Designing an antibody Fv against a helix-turn-helix protein from Atopobiaceae

This site poses a problem of mixed chemistry. A loop displaying tyrosine and proline rings lies between arginine-rich helices and an acidic stretch, so a binder must cover nonpolar surface while accommodating charges of both signs. The target is a helix-turn-helix domain-containing protein from Atopobiaceae. Every structure and every effect on binding described here is computed, not measured.

Target sequence: MVRLQLELLRRGISQRELAERAHVNETSLSRIIHGREPAYPKRGERIARALGWTGDPAELFEEVDA

Starting Fv: VH: QVQLQESGPGLVKPSETLSLTCTVSGGSISLSEDIWGWIRQPPGKGLEWIGSIYARGRTDYNPSLKSRVTISVDTSKNQFSLKMNSMTAADTAVYYCARFEEVDVETSDGEDYFYFDYWGQGTLVTVSS VL: QSALTQPPSVSGAPGQRVAISCTGSSASIGDDYYVHWYQQLPRTAPKLLIYGNSNRASGVPDRFSGSQSGTSASLVITGLQPEDEADYFCQSFDISNIAQVFGTGTKVTVL

This is the structural model for those sequences.
Amino acid sequence: MVRLQLELLRRGISQRELAERAHVNETSLSRIIHGREPAYPKRGERIARALGWTGDPAELFEEVDA
Amino acid sequence: QVQLQESGPGLVKPSETLSLTCTVSGGSISLSEDIWGWIRQPPGKGLEWIGSIYARGRTDYNPSLKSRVTISVDTSKNQFSLKMNSMTAADTAVYYCARFEEVDVETSDGEDYFYFDYWGQGTLVTVSS
Amino acid sequence: QSALTQPPSVSGAPGQRVAISCTGSSASIGDDYYVHWYQQLPRTAPKLLIYGNSNRASGVPDRFSGSQSGTSASLVITGLQPEDEADYFCQSFDISNIAQVFGTGTKVTVL
């Protein structure tokens, strides 16, 4: 799972809500979260900003595991 | 205006490694924003995406080529490079470097678009003994 | 297969209309996917022509237009000119392979 998915769970924010905030197609956001589509630098930064992420935007799209 | 130019050998022996370099001018390779790609075209045939290197150093590769392809960047020379191992006659093609443009909602009709907007002139690589 | 399907060739007289189809699967063409078109003049690199299904790149004449419906996209050239004789390629993202994919290419001949 990518860090973004964990952050959404931790913050109680739905994918739909984040997609609306970030002006990202909800289907594209779902594919990004599941590793089926790249976030790309500009779109990724926009998603990070909408989440209120203060770190490096690329960290949100890195896979995190046990 | 961004310009790209491929360089490297035009002839490679079977089983050897192809090494190509793309020199970017009229702009800086930016690891934070731009994406740079390699595409090839066998003579008289269609285009095949080989892979791309992201502004932050991530690489994406065509799954059919991934086991033998490496793309890298040298920011000090404003260049990015392709290495492709184990070349065969089937790898004979014109090799292009290109910029992969990201157009986001702030500069478009509210949608994100991703396409290749600047291309090098291409370099023919023949695999022959 | 990973390639998008295009007719190998189409032809028309100067001033005529030609249409080029680009057919994929739901993994590469559909409501949530964008198709881009490139023109490749003989012995030159491809040049972006249409992006996002229907948007013309800078400097591209109005006689070029694009559309998408279902798992197909179309490039239409009206008022066909001799300089339009080239190869045309579509391109999209293939979610099944997580790869950029190009069409098989269409040669346009001006009669």

Residues are numbered sequentially along each chain, without an antibody numbering scheme. Each candidate is compared with its parent, the best design so far.

Candidate 1. Following heavy-chain Glu33→Ser/Asp60→Thr, predicted binding is greatly reduced. The two acids, in CDR-H1 and CDR-H2, only graze target Pro41 and Pro38, respectively, yet the candidate cannot be placed reliably on the target. Such slight contacts do not explain the loss.

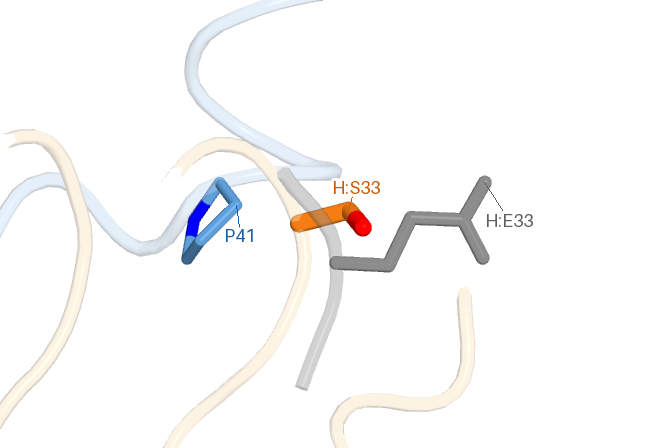
Heavy-chain Glu33→Ser beside target Pro41, with the old side chain gray, the new one orange and the target blue. The close-ups each come from a single predicted structure, whose polar contacts are dashed; the text goes by what most predictions agree on, which may be fewer bonds.

Candidate 2. With heavy-chain Ile35→Gly/light-chain Asp32→Gln, predicted affinity is much worse. In the parent, the CDR-H1 isoleucine rests on target Tyr40 and Pro41, and the CDR-L1 aspartate on target Thr27. Again no dependable pose emerges. Glycine plausibly leaves a cavity beside the rings, although either swap could be responsible.

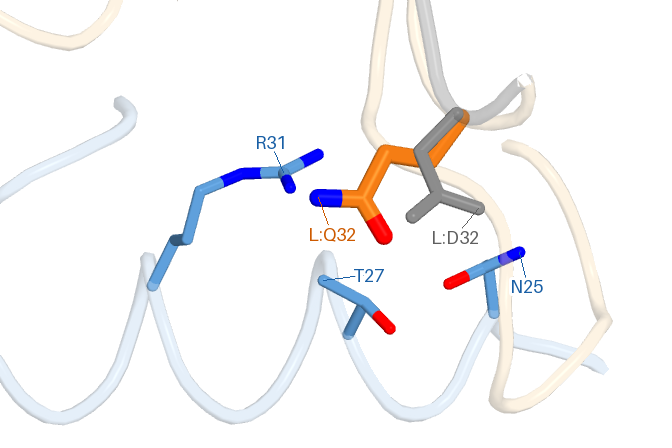
Light-chain Asp32→Gln, laid onto the parent's pose, with target Asn25, Thr27 and Arg31.

Candidate 3. The modeled complex suggests that heavy-chain Ala55→Phe tightens binding. This CDR-H2 alanine makes no steady contact, whereas phenylalanine reaches target Tyr40, Pro41, Ala58 and Phe61, probably burying nonpolar surface that was left unused. Nearby, heavy-chain Arg56 gains a salt bridge to target Glu59, and heavy-chain Arg58 a hydrogen bond to the backbone of target Phe61. This candidate becomes the parent.

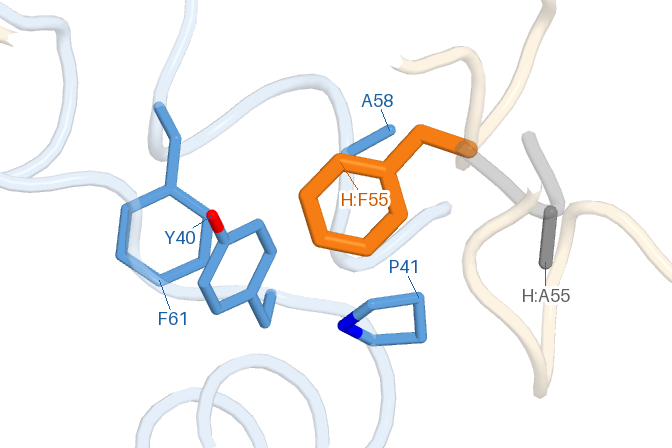
Heavy-chain Ala55→Phe with target Tyr40, Pro41, Ala58 and Phe61, the old binder laid onto the new pose.

Candidate 4. After light-chain Tyr33→Phe, computed binding is reduced. The CDR-L1 tyrosine lies against target Arg31, but phenylalanine scarcely reaches it. Since the two differ only by a hydroxyl, that group may help hold the ring against the arginine.

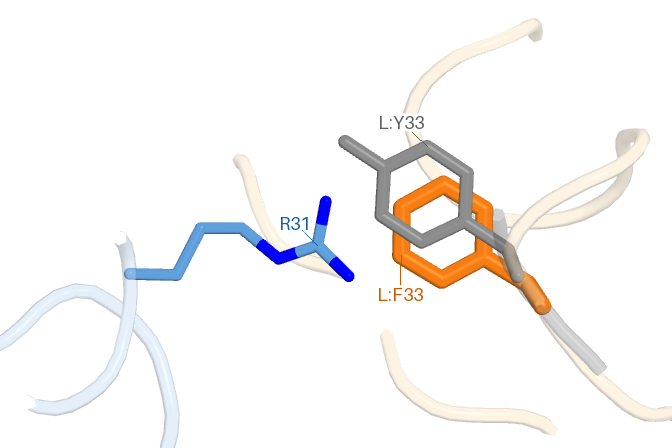
Light-chain Tyr33→Phe beside target Arg31.

Candidate 5. For light-chain Ile95→Tyr, predicted affinity improves. In CDR-L3, isoleucine touches target Arg31 and Arg36, while tyrosine packs only against Arg31. The gain may reflect how well an aromatic face suits a guanidinium group, though the contacts alone do not establish this. The swap is carried forward.

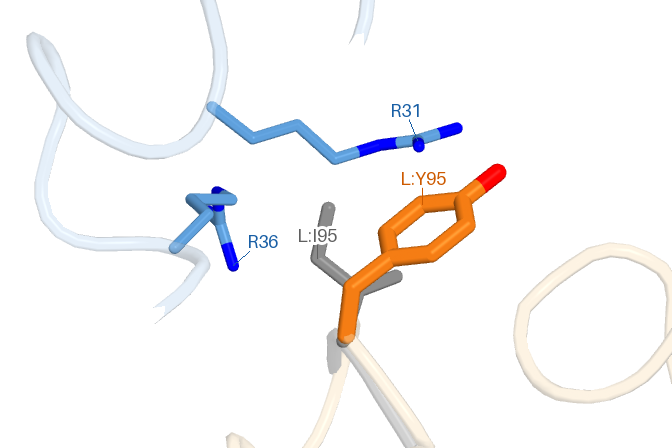
Light-chain Ile95→Tyr with target Arg31 and Arg36.

Candidate 6. Modeling suggests that heavy-chain Tyr54→Glu/Arg56→Phe loosens binding greatly. Glutamate retains the tyrosine's contact with target Pro41 but loses Tyr40. Phenylalanine cannot replace the arginine's salt bridges to target Asp56 and Glu59, and heavy-chain Phe55 also leaves target Phe61. CDR-H2 thus gives up ring packing and charge pairing together, and either loss may matter.

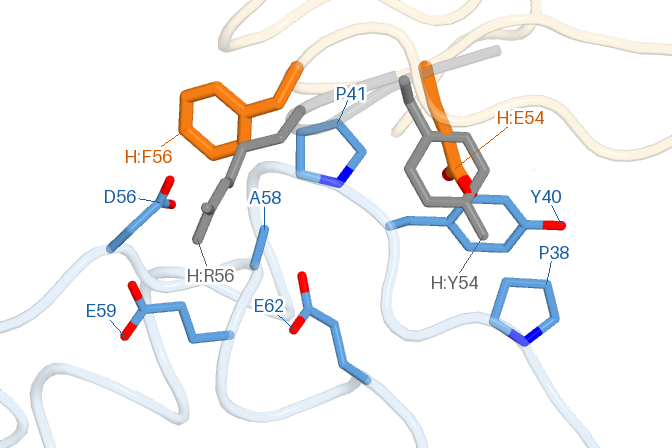
Heavy-chain Tyr54→Glu/Arg56→Phe with target Tyr40, Pro41, Asp56, Ala58 and Glu59.

Candidate 7. Following light-chain Tyr95→Arg, predicted binding is reduced. Arginine forms a salt bridge with target Glu37, but it also puts a positive charge beside target Arg31, where the ring had packed. Repulsion and lost packing probably outweigh the new ion pair.

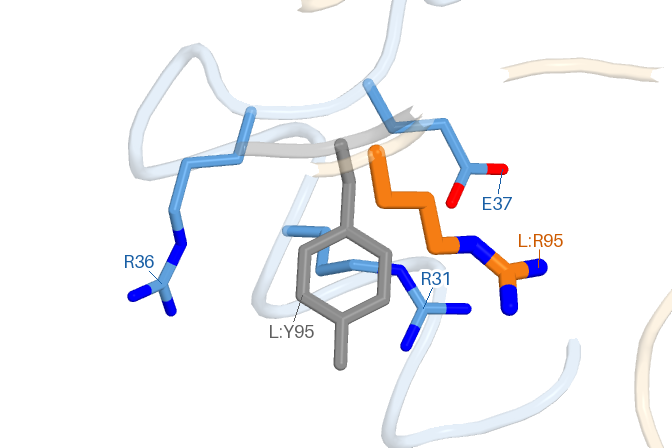
Light-chain Tyr95→Arg with target Arg31, Arg36 and Glu37.

Candidate 8. With heavy-chain Leu31→Ile/Asp112→Gly, expected affinity falls sharply. The first swap removes only a glancing CDR-H1 contact with target Pro41. The second removes a CDR-H3 salt bridge to target Arg46 and makes the loop more flexible. It is the likelier cause, but is not tested alone.

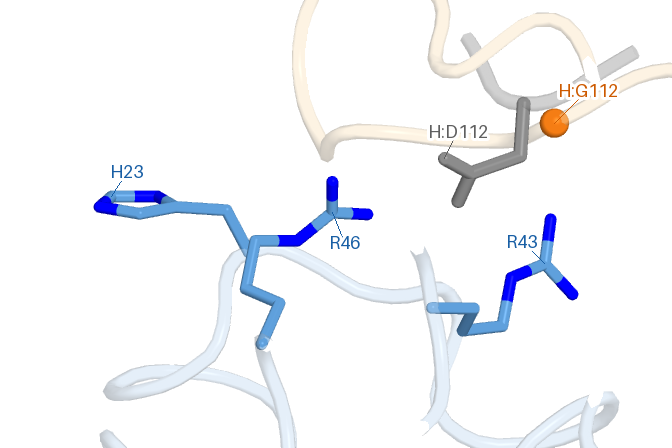
Heavy-chain Asp112→Gly with target His23, Arg43 and Arg46.

Candidate 9. The model suggests that heavy-chain Glu102→Ala/Phe114→Tyr, both in CDR-H3, loosens binding greatly. The glutamate lies along target Tyr40, Pro41 and Lys42 and hydrogen-bonds to the backbone of Lys42 and Arg43, near the start of a helix, where a carboxylate can cap free amide groups. Alanine keeps only a main-chain bond to Lys42. The new tyrosine holds target Tyr40 but loses the phenylalanine's contact with Arg43, so both swaps may contribute.

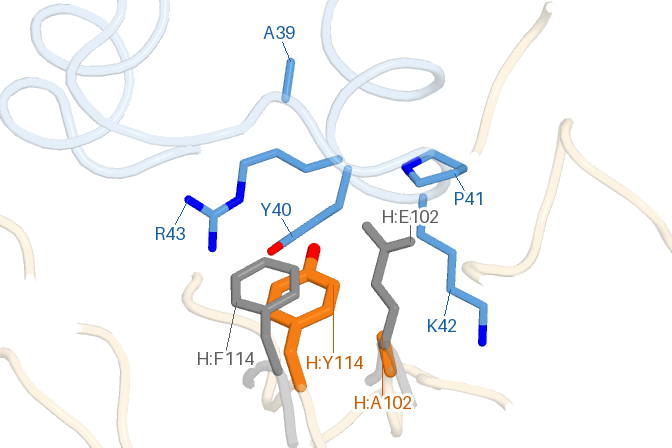
Heavy-chain Glu102→Ala/Phe114→Tyr with target Tyr40, Pro41, Lys42 and Arg43.

Candidate 10. After light-chain Phe93→Tyr/Ile98→Val, computed binding is reduced. In CDR-L3, tyrosine keeps target Glu37 and Pro38 and adds a hydrogen bond to the Arg36 backbone, while valine still touches Arg36. These contacts do not explain the decline. It may arise across the interface, where heavy-chain Arg56 loses its salt bridge to target Glu59.

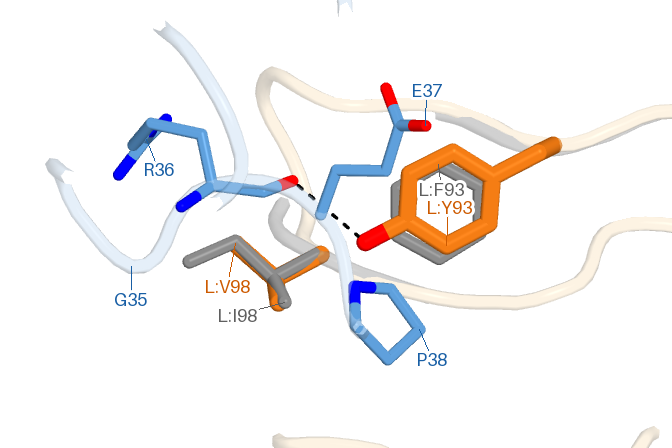
Light-chain Phe93→Tyr/Ile98→Val with target Arg36, Glu37 and Pro38.

Candidate 11. For heavy-chain Glu102→Leu, predicted affinity is much worse. Leucine still touches target Lys42, but the hydrogen bonds to the Lys42 and Arg43 backbone disappear, along with packing on Tyr40 and Pro41. This single swap suggests that similar bulk cannot substitute for the carboxylate.

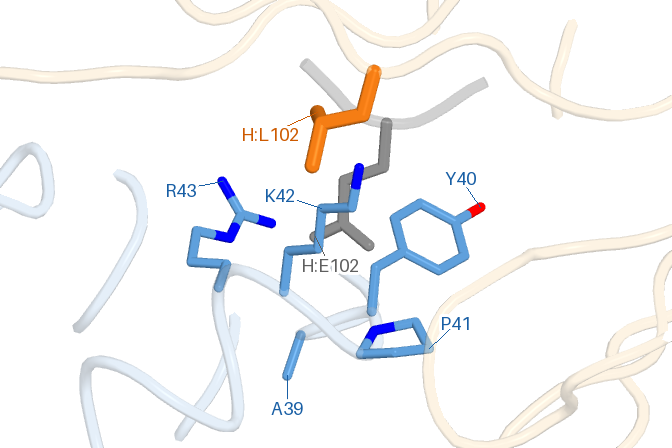
Heavy-chain Glu102→Leu with target Tyr40, Pro41, Lys42 and Arg43.

Candidate 12. The modeled complex suggests that heavy-chain Ile35→Leu/Tyr54→Phe loosens binding greatly. Leucine still meets target Tyr40 and Pro41, but the new phenylalanine keeps only Pro41. The pose shifts, and heavy-chain Phe55 loses target Tyr40, Pro41 and Ala58. Even conservative swaps appear able to unsettle this cluster, though their separate effects are unknown.

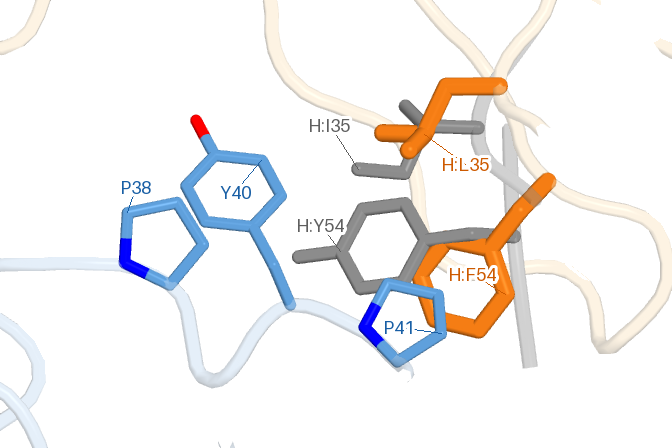
Heavy-chain Ile35→Leu/Tyr54→Phe with target Pro38, Tyr40 and Pro41.

Candidate 13. Following heavy-chain Glu102→Asp/light-chain Phe93→Tyr, predicted binding is greatly reduced. Aspartate, one methylene shorter, bonds to the backbone of target Lys42 but no longer reaches Arg43, Tyr40 or Pro41. The tyrosine again bonds to the backbone of target Arg36, and heavy-chain Asp112 trades target Arg46 for Arg43. Reach seems to matter as well as charge at heavy-chain position 102, although the second swap clouds the inference.

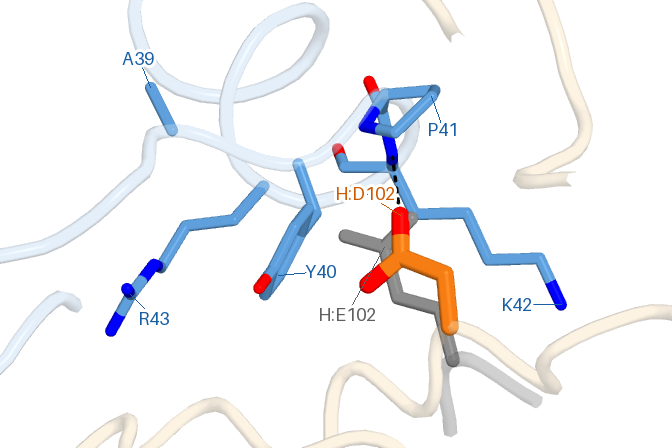
Heavy-chain Glu102→Asp with target Tyr40, Pro41, Lys42 and Arg43.

Candidate 14. With heavy-chain Ser32→Thr/Glu106→Tyr, predicted affinity is roughly maintained. Threonine, like serine, only brushes target Pro41. In CDR-H3, a salt bridge to target Arg49 gives way to ring packing on His23 and Arg46, while heavy-chain Arg56 loses target Glu59. Gains and losses may cancel, and the parent is retained.

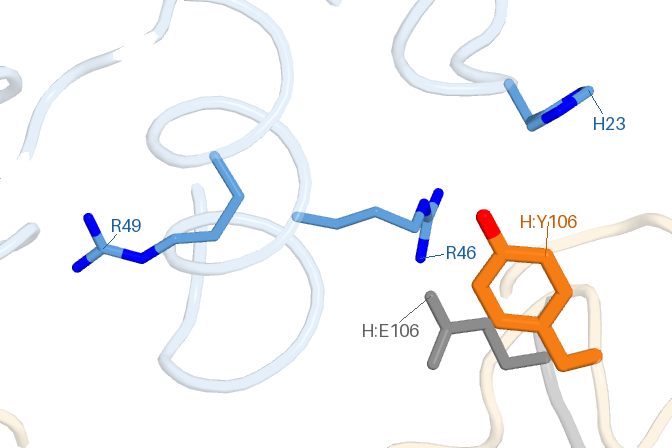
Heavy-chain Glu106→Tyr with target His23, Arg46 and Arg49.

Candidate 15. Modeling suggests that heavy-chain Ile35→Glu loosens binding. Glutamate still contacts target Tyr40 and Pro41, but heavy-chain Tyr54 and Phe55 both lose Tyr40, and heavy-chain Glu33 comes close to the like-charged target Glu45. A carboxylate probably fits poorly among these rings and disturbs its neighbors.

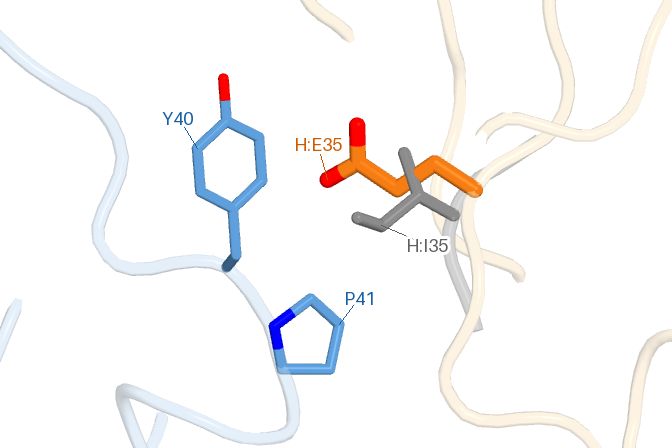
Heavy-chain Ile35→Glu with target Tyr40 and Pro41.

Candidate 16. After light-chain Phe93→Gly, computed binding is greatly reduced. The ring covers target Glu37 and Pro38, whereas glycine makes no lasting contact. Light-chain Tyr95 and Ile98 pick up contacts with target Pro38, but apparently cannot make up for the missing side chain.

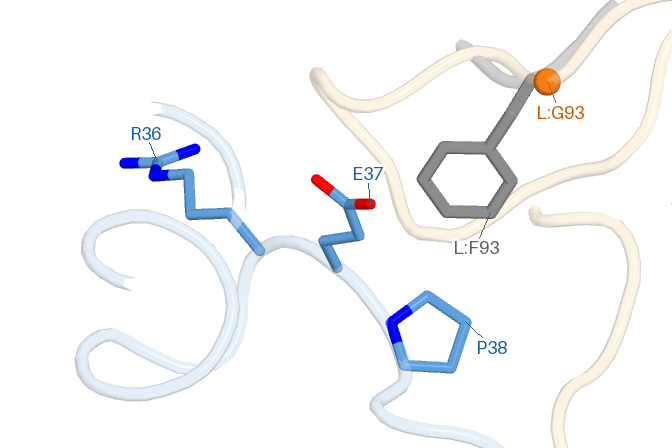
Light-chain Phe93→Gly with target Arg36, Glu37 and Pro38.

Candidate 17. For heavy-chain Ile35→Val/Asp104→Glu, predicted affinity improves. Valine preserves the packing on target Tyr40 and Pro41, and the longer CDR-H3 acid keeps both the Lys42 contact and the Arg46 salt bridge. Elsewhere, heavy-chain Phe55 gains target Ala39, heavy-chain Gly110 forms a main-chain hydrogen bond with target Asn25, and heavy-chain Glu102 slips off Pro41. The loops may settle better overall, but neither swap can be credited alone. Both pass into the new parent.

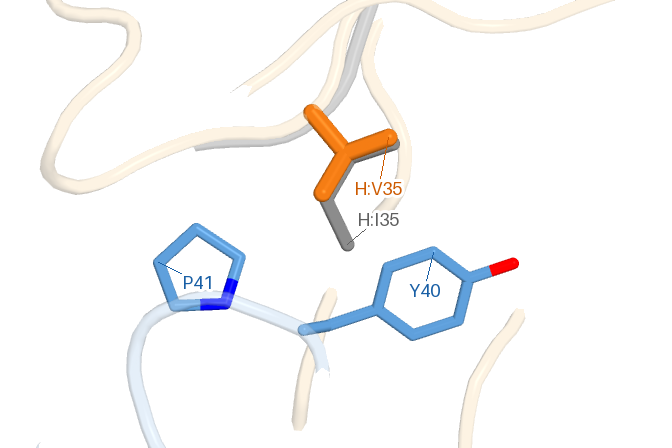
Heavy-chain Ile35→Val with target Tyr40 and Pro41.

Candidate 18. The model suggests that heavy-chain Asp34→Glu/light-chain Tyr95→Lys loosens binding. Either CDR-H1 acid merely skims target Pro41. In this parent, the tyrosine lies on target Arg31 and Glu37 and makes a main-chain bond to Arg36; lysine engages only Arg31, and light-chain Ser96 also loses its bond to Arg36. As in candidate 7, a cation seems a poor replacement for the ring, although it is not the only swap here.

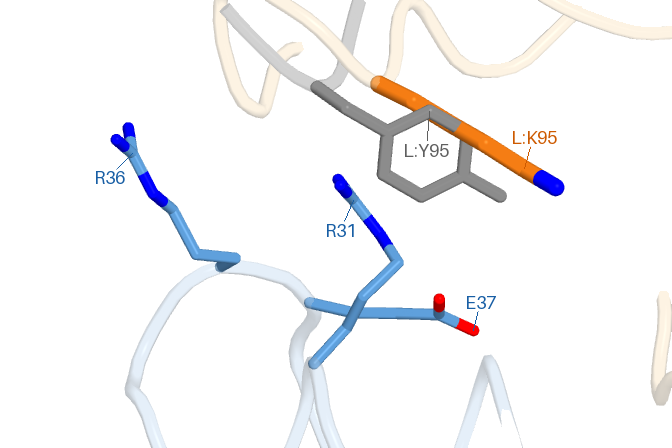
Light-chain Tyr95→Lys with target Arg31, Arg36 and Glu37.

The best design is candidate 17, which carries heavy-chain Ile35→Val/Ala55→Phe/Asp104→Glu and light-chain Ile95→Tyr. Its interface is modeled with confidence, and it is predicted to bind far better than the starting Fv.

Final Fv: VH: QVQLQESGPGLVKPSETLSLTCTVSGGSISLSEDVWGWIRQPPGKGLEWIGSIYFRGRTDYNPSLKSRVTISVDTSKNQFSLKMNSMTAADTAVYYCARFEEVEVETSDGEDYFYFDYWGQGTLVTVSS VL: QSALTQPPSVSGAPGQRVAISCTGSSASIGDDYYVHWYQQLPRTAPKLLIYGNSNRASGVPDRFSGSQSGTSASLVITGLQPEDEADYFCQSFDYSNIAQVFGTGTKVTVL

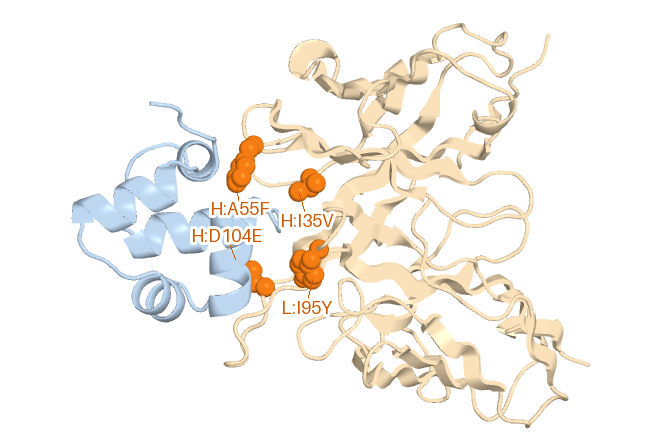
The final complex, with the target pale blue, the binder pale orange and the side chains that differ from the start as orange spheres.

The predictions favor a closely fitted, largely nonpolar cover for target Tyr40 and Pro41. Heavy-chain Val35, Tyr54, Phe100 and Phe114 supply it, with heavy-chain Phe55 extending it to target Ala58 and Phe61. Around this core they favor complementary polar groups: heavy-chain Glu102 reaching the backbone of target Lys42 and Arg43, heavy-chain Glu104 and Asp112 pairing with target Arg46, and heavy-chain Arg56 facing target Glu59 and Glu62. On the light chain they favor rings, with Phe93 over target Glu37 and Pro38, and tyrosines at positions 33 and 95 on the side facing target Arg31.

The same predictions argue against a charge at heavy-chain position 35, a cation at light-chain position 95, glycine in place of a contacting side chain, and a shorter or nonpolar residue at heavy-chain position 102. They also give no reason to accept an added hydrogen bond or salt bridge at the expense of established contacts.